# Designing an antibody against a bacterial nucleotidyltransferase family protein

The target is a bacterial protein of the nucleotidyltransferase family, and the sequence used here may represent just one domain of it. The binder is an antibody Fv, made of a heavy-chain and a light-chain variable domain.

Target sequence: MRYCNALVEGFRVENQTVLSKAFIKQTLLDNRQTLRKYGVKRIGLFGSYVRGTATVASDIDFLVELERLTFRDYMGLALFLEDLFQKDVDLVTPTSIKPGFKPYIEKEIEYVTEL

Starting antibody: VH: DVQLQESGPSLVKPSQTLSLTCSVTGDDEDDDFWSWIRKFPGNRLEYMGYVYSKGRTKYNPSLKSRISITRDTSKNQYYLDLNSVTTEDTATYYCANDVGEYWGQGTLVTVSA VL: DIVLTQSPATLSVTPGNSVSLSCRASQSVYDILHWYQQKSHESPRLLIKFASQTASGIPSRFSGSGSGTDFTLSINSVETEDFGMYFCQQFLRLPLTFGGGTKLEIK

Here is the predicted structure of the unmutated complex.
């Protein structure tokens, strides 16, 4: 029984299954050249996909540090990630996080290393 | 600097297709976002959709299959086609770059019998 | 769709006074929100990007604040050239949406 076939092959099966955080992080790493093109200095996964509480309806939460915060790089990256994972993403910047929420995000964030 | 200019008819009959052109000058774009936005009577703005990298598009679901946005990179133009218009499509239509960083002057299109 | 609710719908102000305009989102948009000004017979003009960053060429009397669901555009010492419509716009989630606008009138 090949777990990879069920998750990768079935478009309709993938819509009913939850992506693993390991898969998400590896997929980001595999696309590091494109991430660098958008000016990504650092990207991390947080929220339900890290906590293990994601459902098929859950958006993927990323915290991203960009070299320049421009609409072109931000939206280009967001659209790239949504196309890559076939899910809605919340692409969050460090300055958009209210101070009261920073400790919670910092506790759980899992950065992709070696970008 | 980028300059955008809308062109096309100012009067369209119900059930026809509204077709507009946005001409862009001063931009050396490859992966820019080219949007159409409209402003209804009463000052309500609606984001219609955009075309971006390699001709990919995203549309407002409220417009569904009625809308088409395309581009001709050789002419530095992009286009709006809105099918099956009704009087509720009467609005000022704007083209915009990077979702409103640069706007055209707008063109009023009236849909009337 | 993410709904942006702007208030008040109309705000009358005497030049020289300061005002604040509100935009409330139906769900968090973090700081992925722009503010625009549109004067009569003109195209919209970008004022504030990413909730709080003043766009190029915008007078310093304009400022933006907030994140998440509650956002404010502030105008210190309103000038007669400031009257017109003000819109907020989110671009976190498709479809991209605008607020209903606030009309700033010179009293």

The target's site is largely helical, with hydrophobic Phe71, Tyr74, Met75 and Leu79 alongside charged Lys37, Arg72, Glu82 and Asp83. It extends over a strand from Val89 to Val92 and nearby residues such as Asp59, Leu69, Thr70 and Ser96.

At the start, heavy-chain Phe33 and light-chain Phe50 and Phe91 lie against the hydrophobic patch, with salt bridges around it. Residues are numbered sequentially along each chain, not by an antibody numbering scheme.

All structures and binding outcomes here come from computation, and none has been measured. Each round mutates the running best, initially the starting antibody, and is compared with it.

## Round 1: light-chain D31N

Light-chain D31N leaves predicted binding about the same. Asp31, in CDR-L1, rests against the target's Ser96, and asparagine does likewise. The two side chains have nearly the same shape, so the negative charge appears to add little. The starting antibody remains the running best.

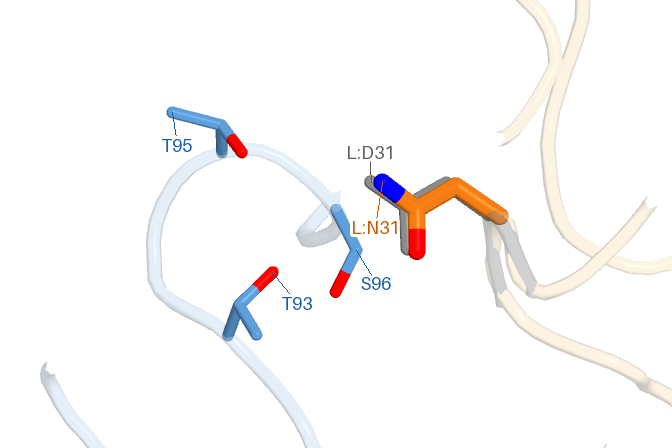
Light-chain D31N near target Thr93, Thr95 and Ser96, with the old side chain in gray, the new one in orange and target residues in blue. The close-ups each come from a single predicted structure, whose polar contacts are dashed; the text follows the consensus of the predictions, so the two can differ.

## Round 2: heavy-chain D31I

With heavy-chain D31I, the design ranks about level with the running best. This CDR-H1 aspartate forms a salt bridge with the target's Lys37, whereas isoleucine finds no lasting partner. Heavy-chain Asp98 also loses its salt bridge to target Arg72, while heavy-chain Asp32 gains packing against that arginine. The bridges may be worth little, as exposed ion pairs often are, or the new packing may compensate. Asp31 stays.

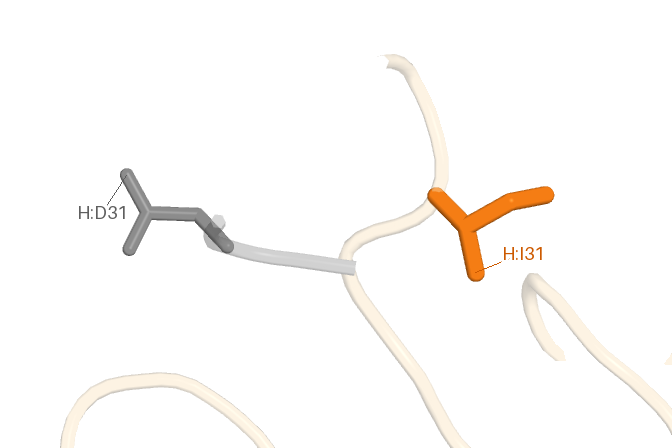
Heavy-chain D31I, with the old binder overlaid on the new pose and no target residue near enough to draw.

## Round 3: light-chain L96R

Light-chain L96R makes the modelled interface deteriorate sharply. Leu96, in CDR-L3, has no consistent contact with the target at this stage, and the arginine variant cannot be placed reliably, so its contacts cannot be interpreted. One possible explanation is that a long, charged side chain fits poorly so close to the hydrophobic patch. The mutation is discarded.

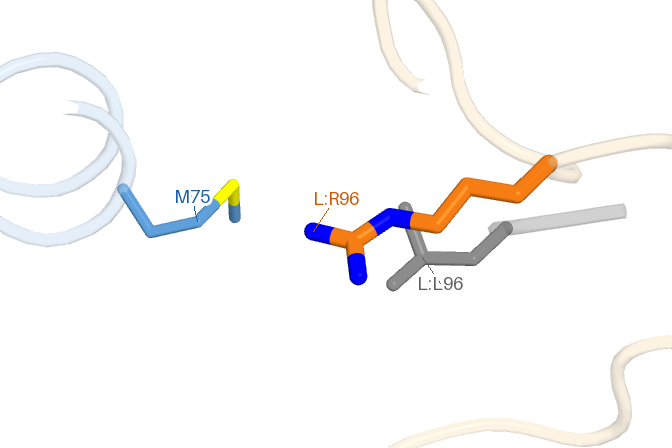
Light-chain L96R shown with target Met75.

## Round 4: light-chain D31T

Predicted binding is essentially unchanged by light-chain D31T. Threonine takes over the aspartate's contact with target Ser96, again suggesting that a small polar residue is enough. Elsewhere, heavy-chain Tyr52 gains a hydrogen bond and heavy-chain Lys58 a salt bridge, both to target Asp83. These additions bring no net benefit, and the mutation is not kept.

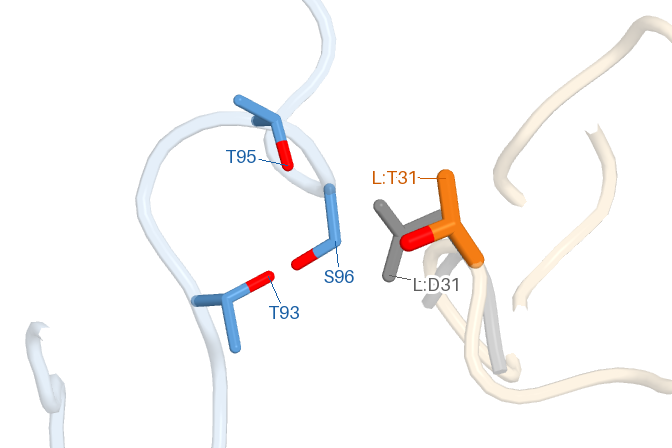
Light-chain D31T beside target Thr93, Thr95 and Ser96.

## Round 5: heavy-chain K58N

Heavy-chain K58N is predicted to boost binding. Lys58, in CDR-H2, only grazes the target's Leu79, and the shorter, neutral asparagine makes no persistent contact. The contacts do not explain the gain, although withdrawing a charge from the edge of a hydrophobic surface could help. This design becomes the running best.

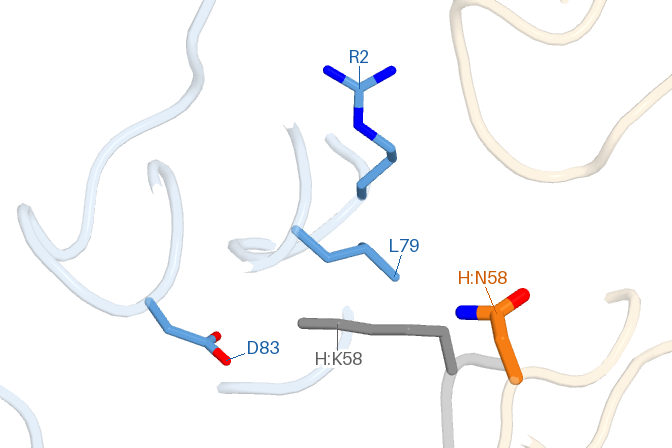
Heavy-chain K58N with target Arg2, Leu79 and Asp83.

## Round 6: heavy-chain D98G

The modelled interaction holds steady with heavy-chain D98G. In the running best, Asp98 of CDR-H3 lies against target Arg72. Glycine gives up that contact and just brushes target Phe71, while light-chain Gln53 picks up a contact with target Leu69. The aspartate seems dispensable, but removing it brings no advantage in this design, so the running best is unchanged.

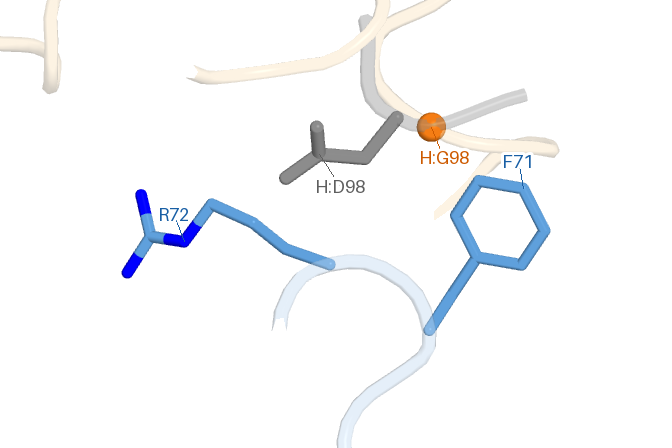
Heavy-chain D98G near target Phe71 and Arg72.

## Round 7: heavy-chain V99G

The heavy-chain V99G variant is predicted to bind more tightly. Val99, in CDR-H3, sits against target Phe71, and glycine keeps only a faint contact with the ring. Losing hydrophobic contact usually carries a cost, so the valine may have been crowding Phe71 or restricting the loop's shape. Glycine offers both room and backbone freedom. V99G joins K58N in the running best.

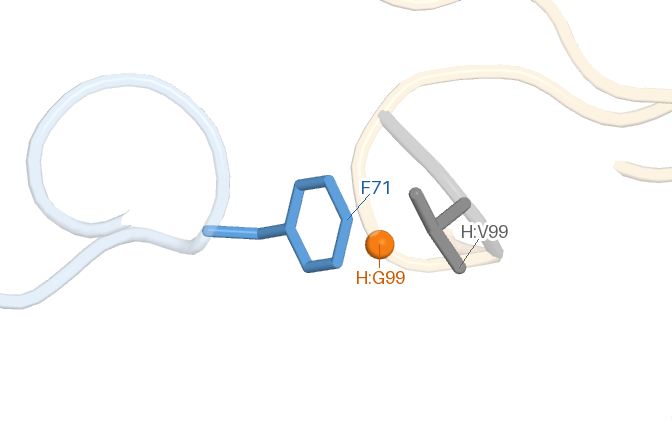
Heavy-chain V99G next to target Phe71.

## Round 8: light-chain L96H

With light-chain L96H, the modelled interaction gets weaker. Leu96 now contacts target Phe71, and histidine does too, but heavy-chain Phe33 loses its packing against target Arg72. A polar, rigid ring may suit this hydrophobic spot less well than leucine. Together with the arginine result, this suggests that the position needs a nonpolar side chain of modest size. Leu96 is retained.

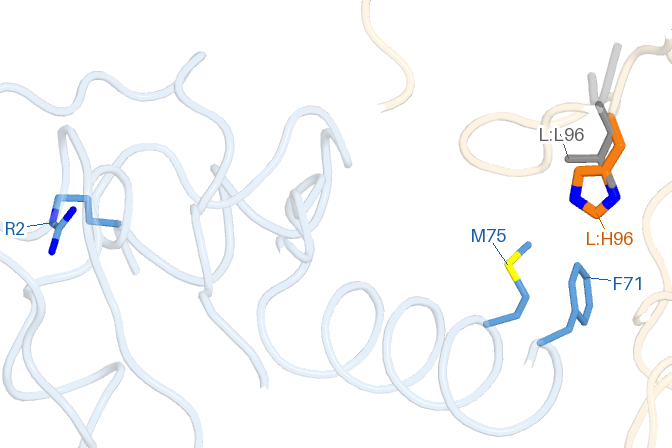
Light-chain L96H with target Arg2, Phe71 and Met75.

## Round 9: light-chain L94S

Light-chain L94S makes no appreciable difference to the ranking. Leu94, in CDR-L3, skims the target's Met1, while serine settles against target Tyr3. Heavy-chain Glu29 gains a salt bridge to target Arg72 as heavy-chain Asp32 loses its contact there, and light-chain Arg93 comes near the like-charged target Arg2. These shifts may cancel or may each be minor. The mutation is not carried forward.

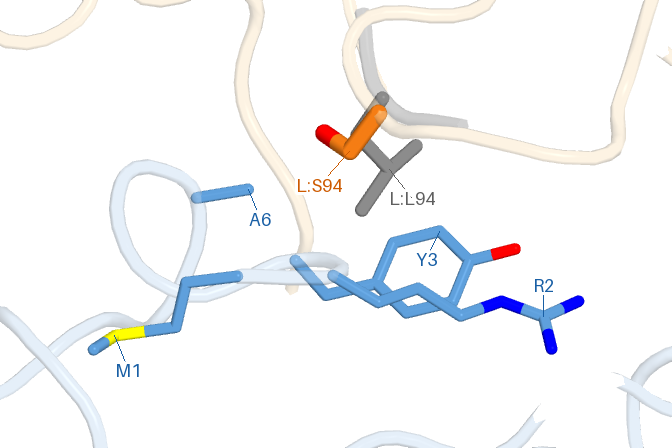
Light-chain L94S near target Met1, Arg2, Tyr3 and Ala6.

## Round 10: heavy-chain S53E

After heavy-chain S53E, predicted binding stays where it was. Ser53, in CDR-H2, has no regular partner on the target, and glutamate reaches the target's Lys37 to form a salt bridge. The attraction may only repay the cost of displacing water and immobilizing flexible side chains. As in round 2, pairing with Lys37 seems to matter little. Ser53 stays.

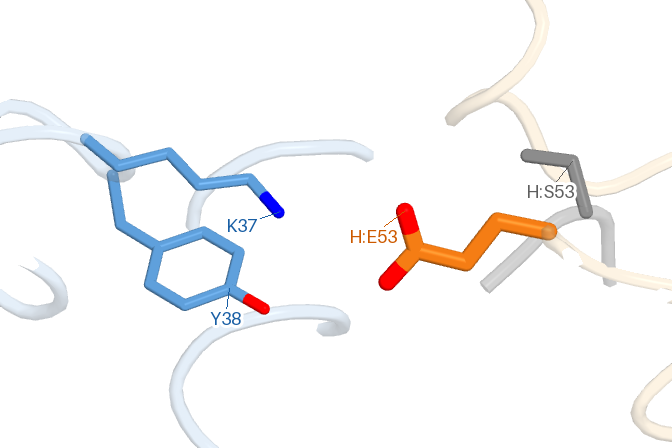
Heavy-chain S53E facing target Lys37 and Tyr38.

## Round 11: heavy-chain D98G

Heavy-chain D98G, now made alongside Gly99, improves the modelled interface. Asp98 has only marginal contact with target Phe71 and Arg72 in this background, and glycine retains just the light touch on Phe71.

The same mutation was neutral in round 6, and V99G is the only sequence difference between the two backgrounds. Adjacent glycines may let CDR-H3 adopt a shape that a single glycine does not allow, though the contacts cannot confirm this. A neutral mutation can therefore be worth retesting once its neighbor changes. D98G enters the running best.

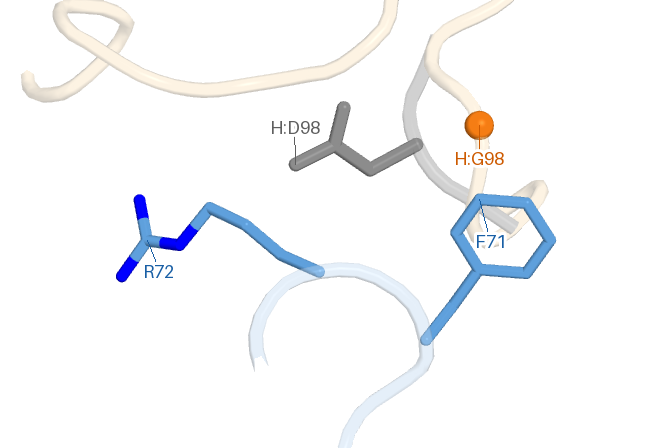
Heavy-chain D98G shown with target Phe71 and Arg72.

## Round 12: light-chain D31N

In the updated background, light-chain D31N ranks about the same as the running best. Asp31 now hydrogen-bonds to target Thr93 and Thr95 as well as touching Ser96, and asparagine preserves all of this. Hydroxyl groups can pair with either a carboxylate or an amide, which plausibly explains the tolerance. Asp31 remains.

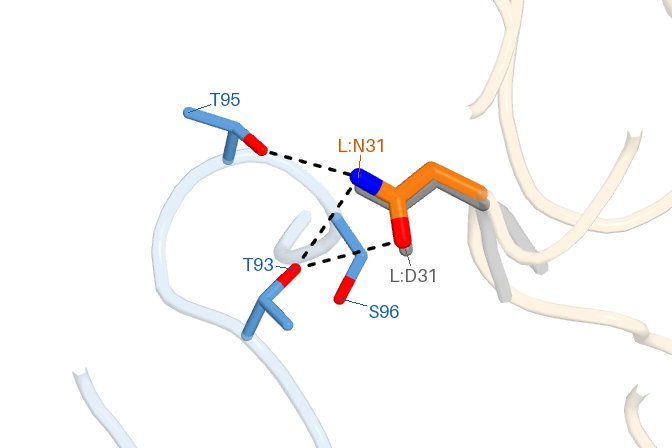
Light-chain D31N alongside target Thr93, Thr95 and Ser96.

## Round 13: light-chain L92G

Light-chain L92G has little effect on the modelled interaction. Leu92, in CDR-L3, makes glancing contact with target Tyr74, which glycine loses. Neighboring light-chain Arg93 also drops its hydrogen bond to the backbone of target Val89. Neither contact appears essential, and the running best keeps its leucine.

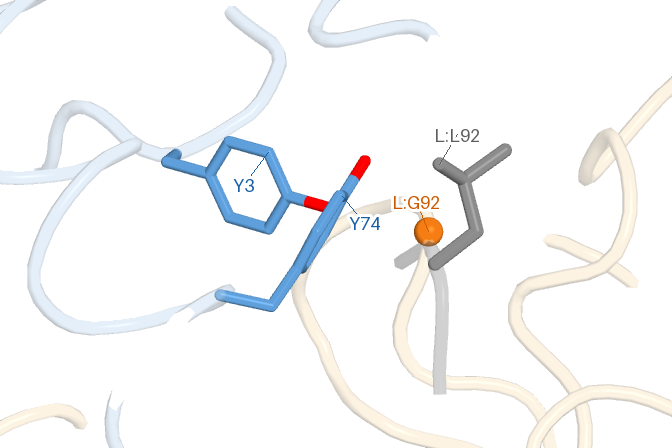
Light-chain L92G with target Tyr3 and Tyr74.

## Round 14: light-chain L94S

The ranking again holds level with light-chain L94S. This time neither leucine nor serine engages the target consistently. Both tests suggest that the position is peripheral to the interface, and Leu94 is left in place.

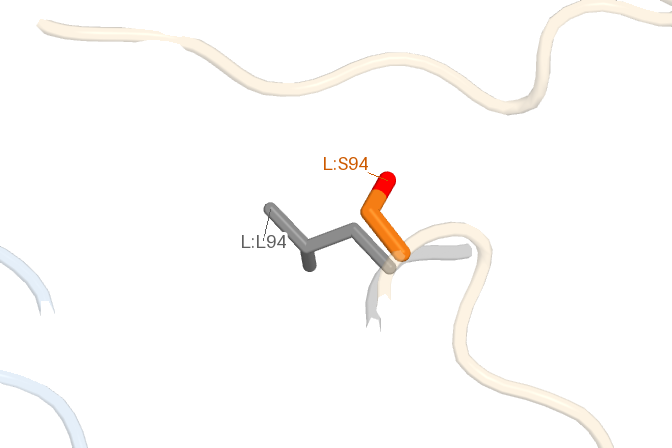
Light-chain L94S, with no target residue close enough to be shown.

## Round 15: heavy-chain G98I

The heavy-chain G98I variant is predicted to bind far more weakly. Isoleucine presses against target Phe71, which glycine only brushes. However, heavy-chain Phe33 loses its contact with Phe71, and light-chain Phe91 loses target Tyr74 and Met75. The branched side chain probably wedges into space needed for this aromatic packing, trading several central contacts for a local one. Gly98 is kept.

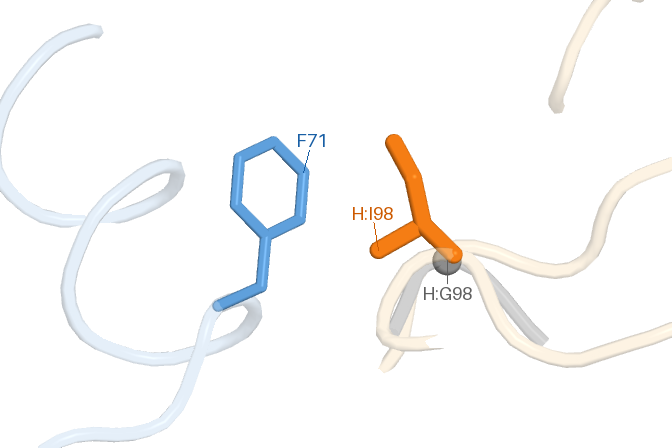
Heavy-chain G98I against target Phe71.

## The final design

The best design overall combines heavy-chain K58N + D98G + V99G with the original light chain. It ranks far higher than the starting antibody, and its interface is predicted with confidence.

Final antibody: VH: DVQLQESGPSLVKPSQTLSLTCSVTGDDEDDDFWSWIRKFPGNRLEYMGYVYSKGRTNYNPSLKSRISITRDTSKNQYYLDLNSVTTEDTATYYCANGGGEYWGQGTLVTVSA VL: DIVLTQSPATLSVTPGNSVSLSCRASQSVYDILHWYQQKSHESPRLLIKFASQTASGIPSRFSGSGSGTDFTLSINSVETEDFGMYFCQQFLRLPLTFGGGTKLEIK

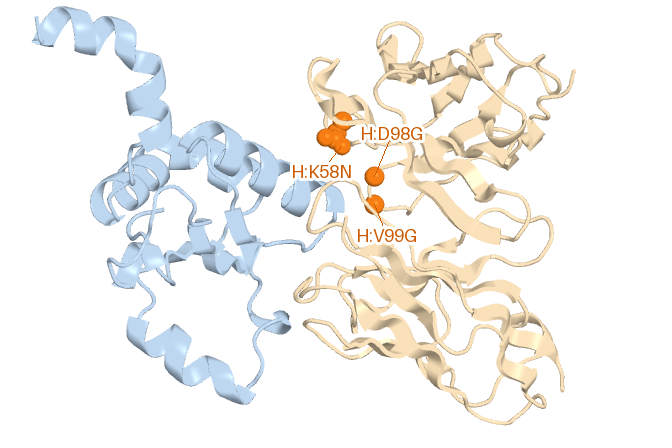
The whole final complex, with the target in pale blue, the binder in pale orange and side chains that differ from the start as orange spheres.

## What this target wants from a binder

The predictions favor aromatic and other nonpolar side chains over the target's hydrophobic patch. Heavy-chain Phe33 spans Phe71, Arg72, Met75, Gly76 and Leu79, with heavy-chain Tyr52 also on Leu79. Light-chain Phe91 covers Phe71, Tyr74 and Met75, supported by light-chain Ile32 on Tyr74, Phe50 on Leu69, Thr70 and Tyr74, and Leu96 on Phe71. Of these binder residues only Leu96 was mutated, so the others' importance is inferred from contacts.

Around the patch, the modelled interface uses complementary polar groups. Heavy-chain Arg56 pairs with target Asp83, light-chain Arg93 with Asp59, Glu82 and Asp90, and light-chain Tyr30 hydrogen-bonds to Asp90. Light-chain position 31 accepts aspartate, asparagine or threonine, while light-chain positions 92 and 94 tolerate smaller residues.

Beside target Phe71, the predictions favor leaving room, with glycine at both heavy-chain positions 98 and 99. They also prefer asparagine to lysine at heavy-chain position 58. They offer no reward for an extra salt bridge to target Lys37, and they argue against a bulky, branched residue at heavy-chain position 98 or a polar or charged one at light-chain position 96.